# Mutational analysis of a nanobody designed against a Tsi6 family protein

The target was a Tsi6 family immunity protein from an unclassified Microbulbifer.

Target sequence: MNYSDVEDCADRALEAVVGLESKHGKSPVLESIKNQMIFVRDNARVGKNPVDELPDGKSFTFGILSSREFASPEELLVKEKLNRVARLLF

Starting nanobody (VHH), numbered sequentially along the chain: QVQLVESGGGLVQPGGSLRLSCAASGFTKRGNILGWFRQDPGKEREFVAALVWIEGETAYADSVKGRFTISRDNAKNTLYLQMNNPKPEDTAVYYCARNRRGVFGEGEERWAYWGQGTQVTVSS

Predicted starting complex, target first:
């Protein structure tokens, strides 16, 4: 895992989600995805694998949430940024 | 070891219903995202639906949204796919699978521990 790439990619995804929130208002889905991107970024920043830092049995939901909730062209661009984070975590 | 066994496939009339089951074992501490894929002969497996086991979040392919429902029974370690109002284009072999790392992606390469598959045929 390239932790610098994970950190940068998560930070870009976070910025994009904040942009959606600014335009469309807060939601539990956007808040959850933001918190997950912060978690990914901050763990990668200190050289920790974010997947290993989750509590036992827990999974990231940002992929499921964006797949379900993001449909507009602007939202699909953000979903692609989140998909890139997911690929780097894989 | 993770094992997944599908059942419940068969012939169904358009507009009817069918429920697929996937008996799952060997759940891991790294997170468990289970899902359904389907495959026509000569094609790649297509994502149908997914469920994050502990968190309960679900997602669906656009082609099945509103018609299919993914669910689970924690006591039986069983994943379900309820297929309502099936169409001829839903005819396929249906597979249960577990996400490799607990990080969701729709591509079949992100998934492992595939079951044997169960045939669903929607009469035309």
């Amino acid at each position: 895992m390239n932790y610098s790439d994970v950190e940068d990619c998560a930070d870009r995804a976070l910025e994009a989600v904040v942009g959606l929130e600014s335009k469309h208002g807060k939601s539990p889905v956007l808040e959850s995805i933001k918190n997950q991107m912060i978690f990914v970024r901050d763990n990668a920043r200190v050289g920790k694998n974010p997947v290993d830092e989750l509590p036992d049995g827990k999974s990231f939901t940002f992929g499921i949430l964006s797949s379900r909730e993001f449909a507009s062209p602007e939202e699909l661009l953000v979903k692609e940024k989140l998909n890139r984070v997911a690929r780097l975590l894989f | 070891q993770v094992q997944l066994v599908e059942s419940g496939g068969g012939l169904v009339q358009p507009g009817g219903s069918l429920r697929l089951s996937c008996a799952a074992s060997g759940f891991t501490k790294r997170g468990n995202i289970l899902g359904w894929f389907r495959q026509d002969p000569g094609k790649e497996r297509e994502f149908v639906a997914a469920l994050v086991w502990i968190e309960g979040e679900t997602a669906y392919a656009d082609s099945v949204k509103g018609r299919f429902t993914i669910s689970r029974d924690n006591a039986k370690n069983t994943l379900y796919l309820q297929m309502n109002n099936p169409k001829p284009e839903d005819t396929a072999v249906y597979y249960c699978a577990r996400n490799r790392r607990g990080v969701f992606g729709e591509g079949e390469e992100r998934w492992a521990y595939w079951g044997q598959g169960t045939q669903v045929t929607v009469s035309s």

All structures and effects on binding were computed by structure prediction, and none was measured.

(1) Predicted affinity following N32L, R100I and R101I turned out far lower than that of the starting design, which remained the current lead. Binder Asn32 in CDR1 had made a backbone hydrogen bond to target Ser59, while Arg100 and Arg101 in CDR3 had rested against target Phe90. Isoleucine, though hydrophobic, may lack the reach of arginine toward that ring. The candidate could not be placed reliably on the target, so its new contacts were unknown.

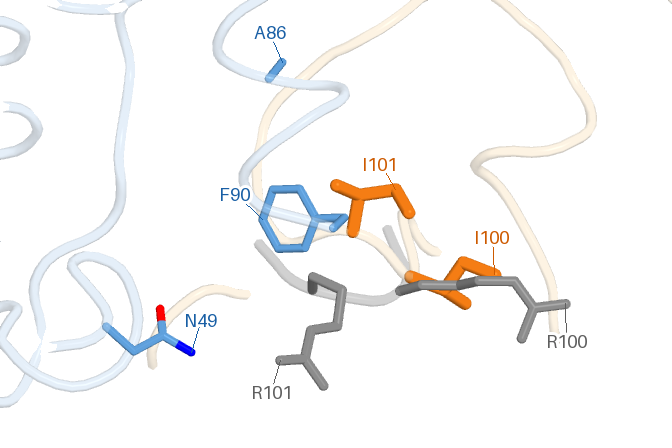
R100I and R101I are shown near target Asn49, Ala86 and Phe90, with old side chains gray, new ones orange and target residues blue. In every panel, a dashed line is a polar contact in that particular model; the description keeps to bonds found in a majority of the models.

(2) The R101E, F104L and E109V variant, set against the current lead, was a much weaker predicted binder. In CDR3, Phe104 had lain against Gly63 and Ile64 of a target helix, while Arg101 had contacted target Phe90 and Glu109 had only grazed it. No dependable binding mode emerged. The charge reversal and the loss of the aromatic ring were both plausible causes.

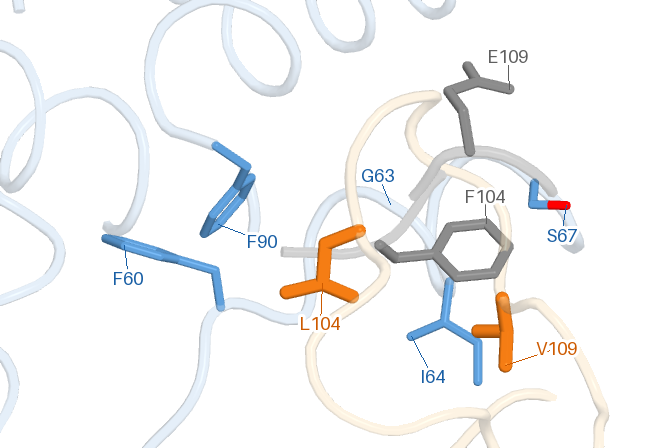
F104L and E109V are shown with target Gly63, Ile64 and Phe90.

(3) Relative to the current lead, K29S, G31Y and V103Y greatly weakened the modelled association. Binder Lys29 had contacted target Asp56 and formed a backbone hydrogen bond with target Gly57, and binder Gly31 had skirted the same loop. Binder Val103 had sat against target Ala86 and Leu89. The tyrosines may have been too bulky for these sites, but the complex was too uncertain to confirm this.

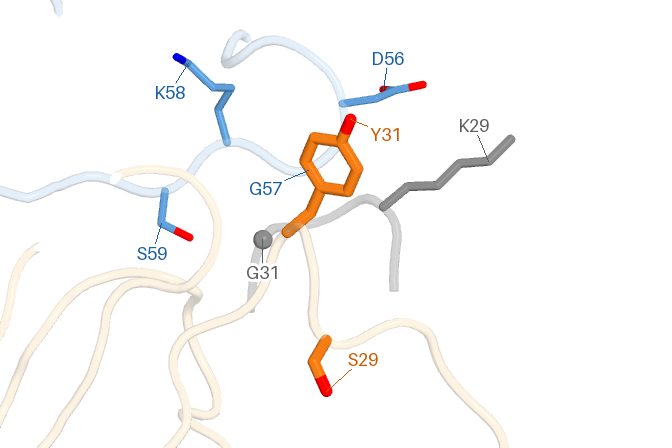
G31Y and K29S are overlaid on the earlier pose beside target Asp56, Gly57, Lys58 and Ser59.

(4) The F104V, E106S and E109Y variant was dropped, as it was predicted to bind far worse. The mutations shortened both binder Phe104, which had covered target Gly63 and Ile64, and binder Glu106, which had hydrogen-bonded to target Ser67. They also added a ring at the peripheral binder position 109. With no trustworthy arrangement to inspect, a loss of reach toward the target helix remained conjecture.

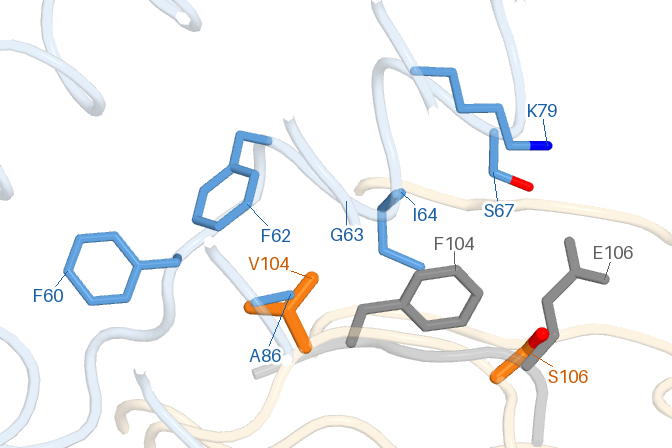
F104V and E106S are overlaid on the earlier pose near target Gly63, Ile64 and Ser67.

(5) Computed affinity following R30E, V103T and F104H turned out far lower. Binder Arg30 had formed a salt bridge with target Asp52, which a glutamate would be expected to repel. The other mutations introduced polar groups where CDR3 had met nonpolar target residues, including Ile64, Ala86 and Leu89. The candidate had no well-defined position on the target, and the individual effects could not be separated.

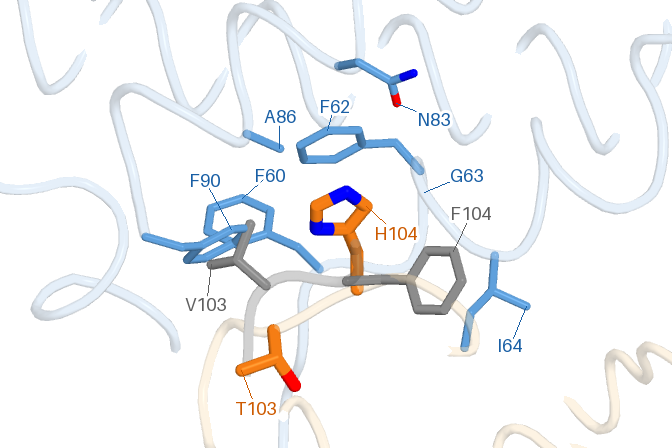
F104H and V103T are shown with target Phe60, Gly63, Ile64, Ala86 and Phe90.

(6) The G31D variant, set against the current lead, was a stronger predicted binder and replaced it. Binder Gly31 had brushed target Gly57, Lys58 and Ser59, whereas the aspartate made no persistent contact. Neighbouring binder Arg30 gained packing against target Val51 and Asp52 and a hydrogen bond to the Asp52 backbone, while binder Asn32 lost its bond to target Ser59. The benefit therefore appeared indirect, perhaps because replacing a flexible glycine altered the shape of CDR1.

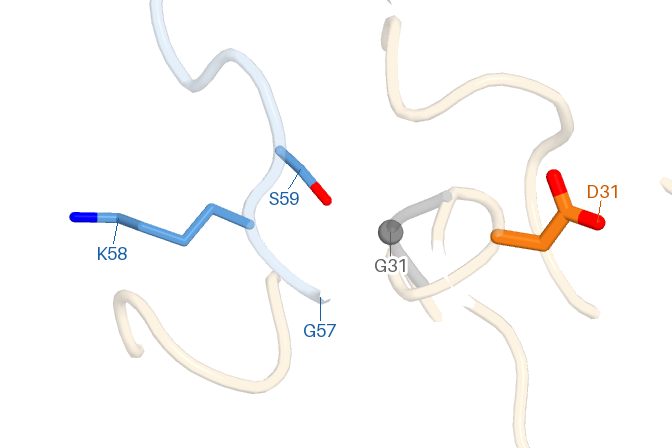
G31D is shown beside target Gly57, Lys58 and Ser59.

(7) Relative to the current lead, R110Y greatly weakened the predicted association. Binder Arg110 in CDR3 had leaned on target Phe90. The tyrosine kept that contact and also reached target Arg87, so the contacts did not explain the loss. The lead still carried G31D alone.

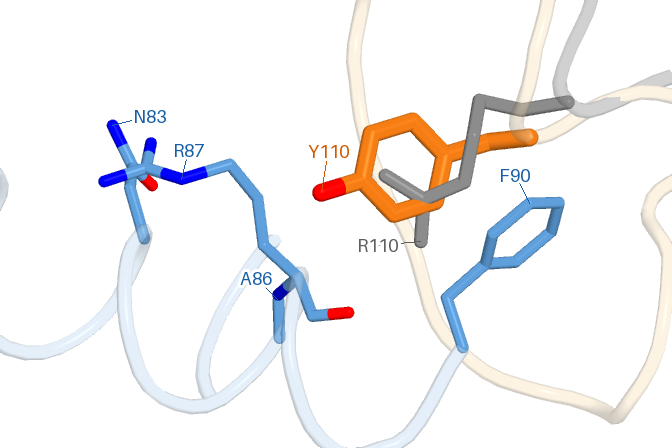
R110Y is shown with target Asn83, Ala86, Arg87 and Phe90.

(8) The G102P variant was set aside, as it was predicted to bind worse. In CDR3, proline preserved the glycine's hydrogen bond to the backbone of target Phe60 and added packing against target Val51, Leu54 and Ser59. Binder Val103 also reached target Phe60, while binder Arg30 lost contact with target Val51. The added packing thus did not suffice in this candidate, for reasons the contacts left unclear.

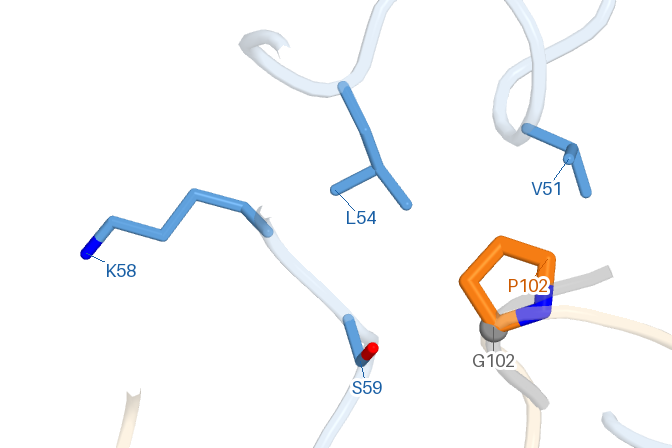
G102P is shown with target Val51, Leu54, Lys58 and Ser59.

(9) Predicted affinity following V52A, G102P and G105L turned out higher, and this candidate became the current lead. Binder Gly105 had made no lasting contact, but leucine lay against target Ala86, Arg87 and Phe90. Binder Pro102 repeated its contacts from candidate 8, and binder Val103 gained target Phe60 and Phe90. In CDR2, the smaller Ala52 largely withdrew from target Thr61 and Ile64, while binder Ile33 now met Ile64. Binder Arg30 lost the contacts acquired in candidate 6. Since G102P alone had been unfavorable, the gain required at least one of the other mutations. Leucine's coverage of a largely nonpolar patch was a plausible explanation, although it was not isolated from V52A.

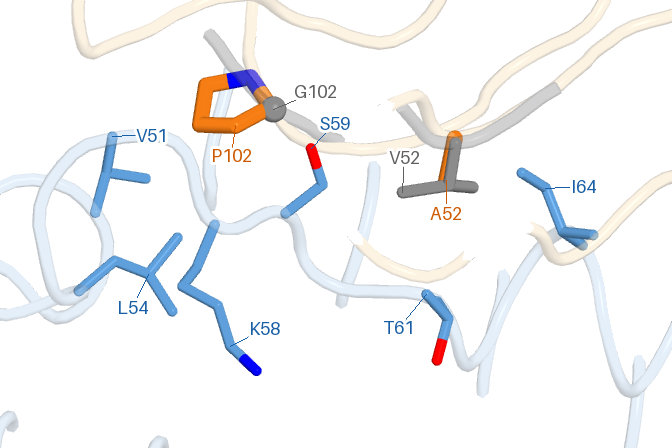
G102P and V52A are shown with target Val51, Leu54, Ser59, Thr61 and Ile64.

(10) The I54W, E55Q and L105E variant, set against the current lead, was a far weaker binder in the prediction. In CDR2, Trp54 contacted target Gly57 as isoleucine had. Binder Gln55 no longer packed against target Ser59 but still bonded to its backbone. Binder Glu105 retained target Ala86 and Phe90 but lost Arg87, despite their opposite charges, and a hydrogen bond gained between binder Glu106 and target Ser67 did not compensate. A carboxylate on nonpolar surface may have been costly, though the CDR2 mutations could have contributed.

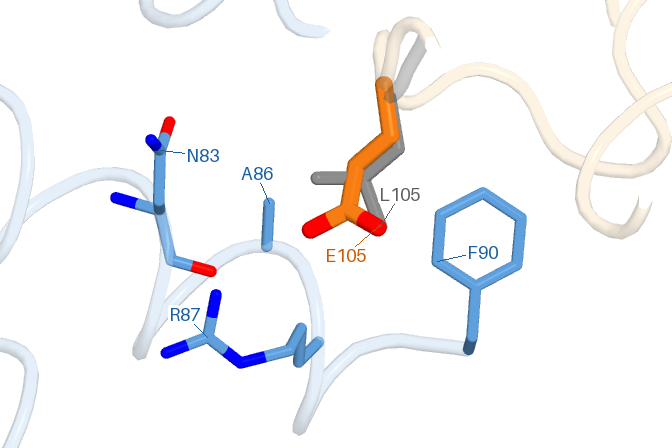
L105E is shown with target Asn83, Ala86, Arg87 and Phe90.

(11) Relative to the current lead, A52K, R101Y and F104Y sharply weakened the computed association. Binder Ala52 had lain at the edge of target Thr61 and Ile64, where a long, charged lysine might fit poorly. The tyrosines replaced an arginine facing target Phe90 and added a hydroxyl to the ring facing target Gly63 and Ile64. No credible complex was obtained to distinguish these effects.

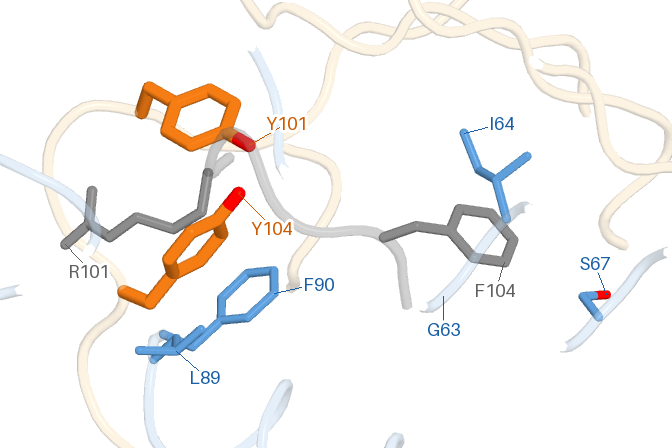
F104Y and R101Y are overlaid on the earlier pose near target Gly63, Ile64 and Phe90.

(12) The T58Q, N99W and V103K variant was discarded, with far worse predicted binding. Binder Thr58 had bonded through its backbone to target Arg68, and binder Asn99 had scarcely reached target Phe90. Binder Val103 had been nestled among target Phe60, Ala86, Leu89 and Phe90. Burying a lysine in that hydrophobic pocket was a likely liability, although the candidate's placement was unresolved.

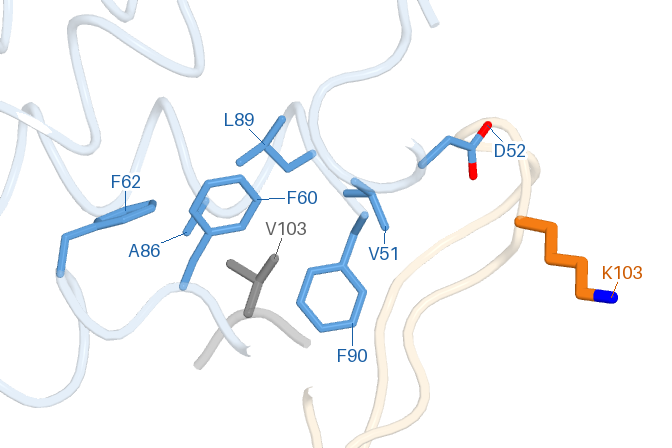
V103K is overlaid on the earlier pose among target Phe60, Ala86, Leu89 and Phe90.

(13) Modelled affinity following F104L turned out far lower. Binder Phe104 had covered target Gly63 and Ile64, but leucine instead met target Asn83 and Ala86, and the nanobody shifted. Binder Pro102 lost target Leu54 and its hydrogen bond to target Phe60, packing against Phe60 and Phe90 instead. Binder Val103 also lost Phe60. This single mutation suggested that hydrophobicity was insufficient at position 104, and that a flat ring over the helix glycine helped hold CDR3 in register.

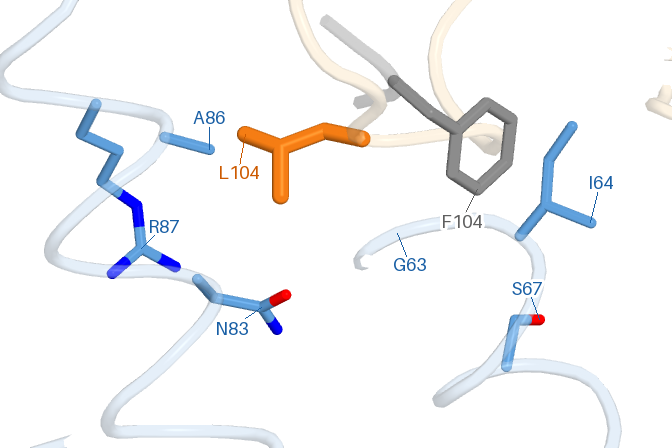
F104L is shown with target Gly63, Ile64, Asn83 and Ala86.

(14) The K29L, E106G and R110Y variant, set against the current lead, was expected to be a much weaker binder. Binder Lys29 had adjoined target Asp56 and Gly57, binder Glu106 had lightly touched target Ser67, and binder Arg110 had contacted target Phe90. Removing a positive charge near the aspartate or loosening CDR3 with a glycine may have hurt, but the new geometry was too doubtful to interpret.

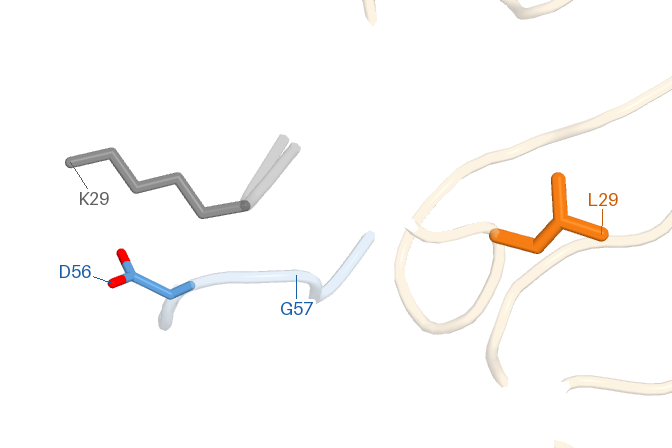
K29L is overlaid on the earlier pose beside target Asp56 and Gly57.

(15) Relative to the current lead, I33L, E55R and T58I severely weakened the predicted association. Binder Ile33 had contacted target Ser59 and Ile64, and the backbone of binder Thr58 had bonded to target Arg68. Binder Glu55 had lain along target Lys58, Ser59 and Thr61. An arginine there might be repelled by Lys58 and could not accept a hydrogen bond from the Ser59 backbone. No reliable structure was available to test that reading.

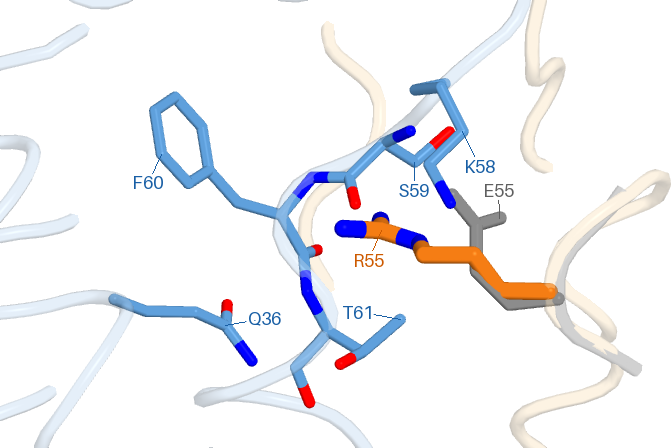
E55R is overlaid on the earlier pose near target Lys58, Ser59 and Thr61.

(16) The D31G, E55Q and R110Y variant was kept as the current lead, since it was predicted to bind better. The restored binder Gly31 again skirted target Gly57 to Ser59, and binder Asn32 lost a hydrogen bond to the Gly57 backbone. Binder Gln55 gave up packing against target Ser59 but retained the bond to its backbone and the contacts with target Lys58 and Thr61. Binder Tyr110 met target Phe90, as arginine had, without the Arg87 contact of candidate 7. These small changes did not explain the gain. Each mutation ran against an earlier result, suggesting that their effects depended on the surrounding sequence.

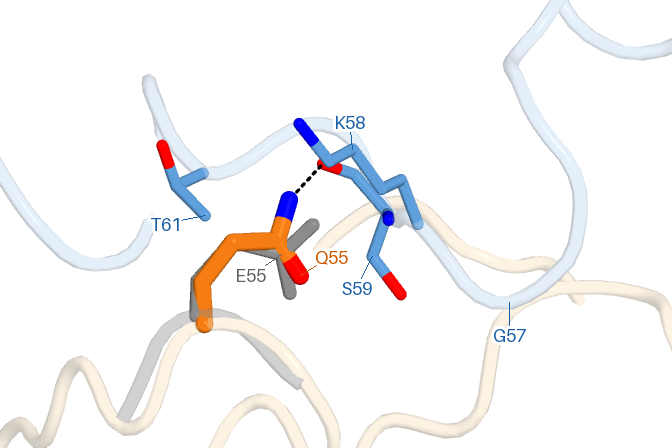
E55Q is shown with target Gly57, Lys58, Ser59 and Thr61.

(17) Predicted affinity following R30G, T58V and V103G turned out far lower. Binder position 30 was marginal before and after, and binder Val58 kept the backbone bond to target Arg68. Binder Gly103, however, lost valine's packing against target Phe60, Ala86, Leu89 and Phe90. Binder Pro102 traded target Val51 and Leu54 for Phe60 and Phe90, and binder Lys29 lost its bond to target Gly57. Emptying the pocket was the likeliest cause, though V103G was not tested alone.

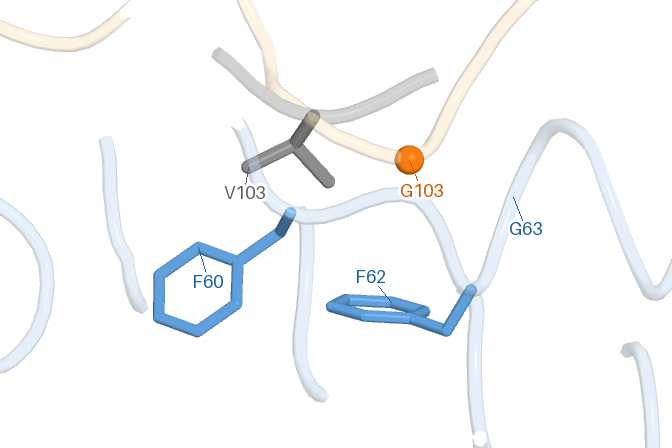
V103G is shown near target Phe60, Phe62 and Gly63, with the old binder overlaid on the new pose.

Candidate 16 was the best design overall, with a confidently modelled interface and far better predicted binding than the starting nanobody. It carried V52A, E55Q, G102P, G105L and R110Y.

Final sequence: QVQLVESGGGLVQPGGSLRLSCAASGFTKRGNILGWFRQDPGKEREFVAALAWIQGETAYADSVKGRFTISRDNAKNTLYLQMNNPKPEDTAVYYCARNRRPVFLEGEEYWAYWGQGTQVTVSS

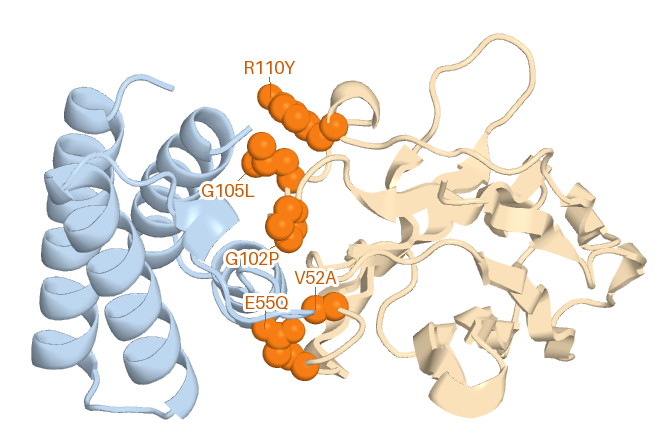
The final complex is shown with the target pale blue, the binder pale orange and side chains that differ from the start as orange spheres.

The predictions favored a hydrophobic CDR3 segment at binder positions 102 to 105. The clearest preference was for phenylalanine at 104, over target Gly63 and Ile64. Combined mutations also supported a compact nonpolar residue at 103, among target Phe60, Ala86, Leu89 and Phe90, and leucine at 105. Proline at 102 preserved the backbone bond to target Phe60 but was favored only alongside V52A and G105L. Binder Arg100, Arg101 and, depending on context, Tyr110 supplied long or flat side chains against target Phe90.

Outside CDR3, the favored designs held the target loop at Asp56 to Ser59 through binder Lys29 and a hydrogen-bond acceptor, glutamate or glutamine, at binder position 55. Binder Glu57 formed a salt bridge with target Arg68 but was never varied. The predictions disfavored every candidate that replaced binder Phe104 or Val103, as well as those with a charge at 52 or 105 or arginine at 55, although most of that evidence came from combined mutations.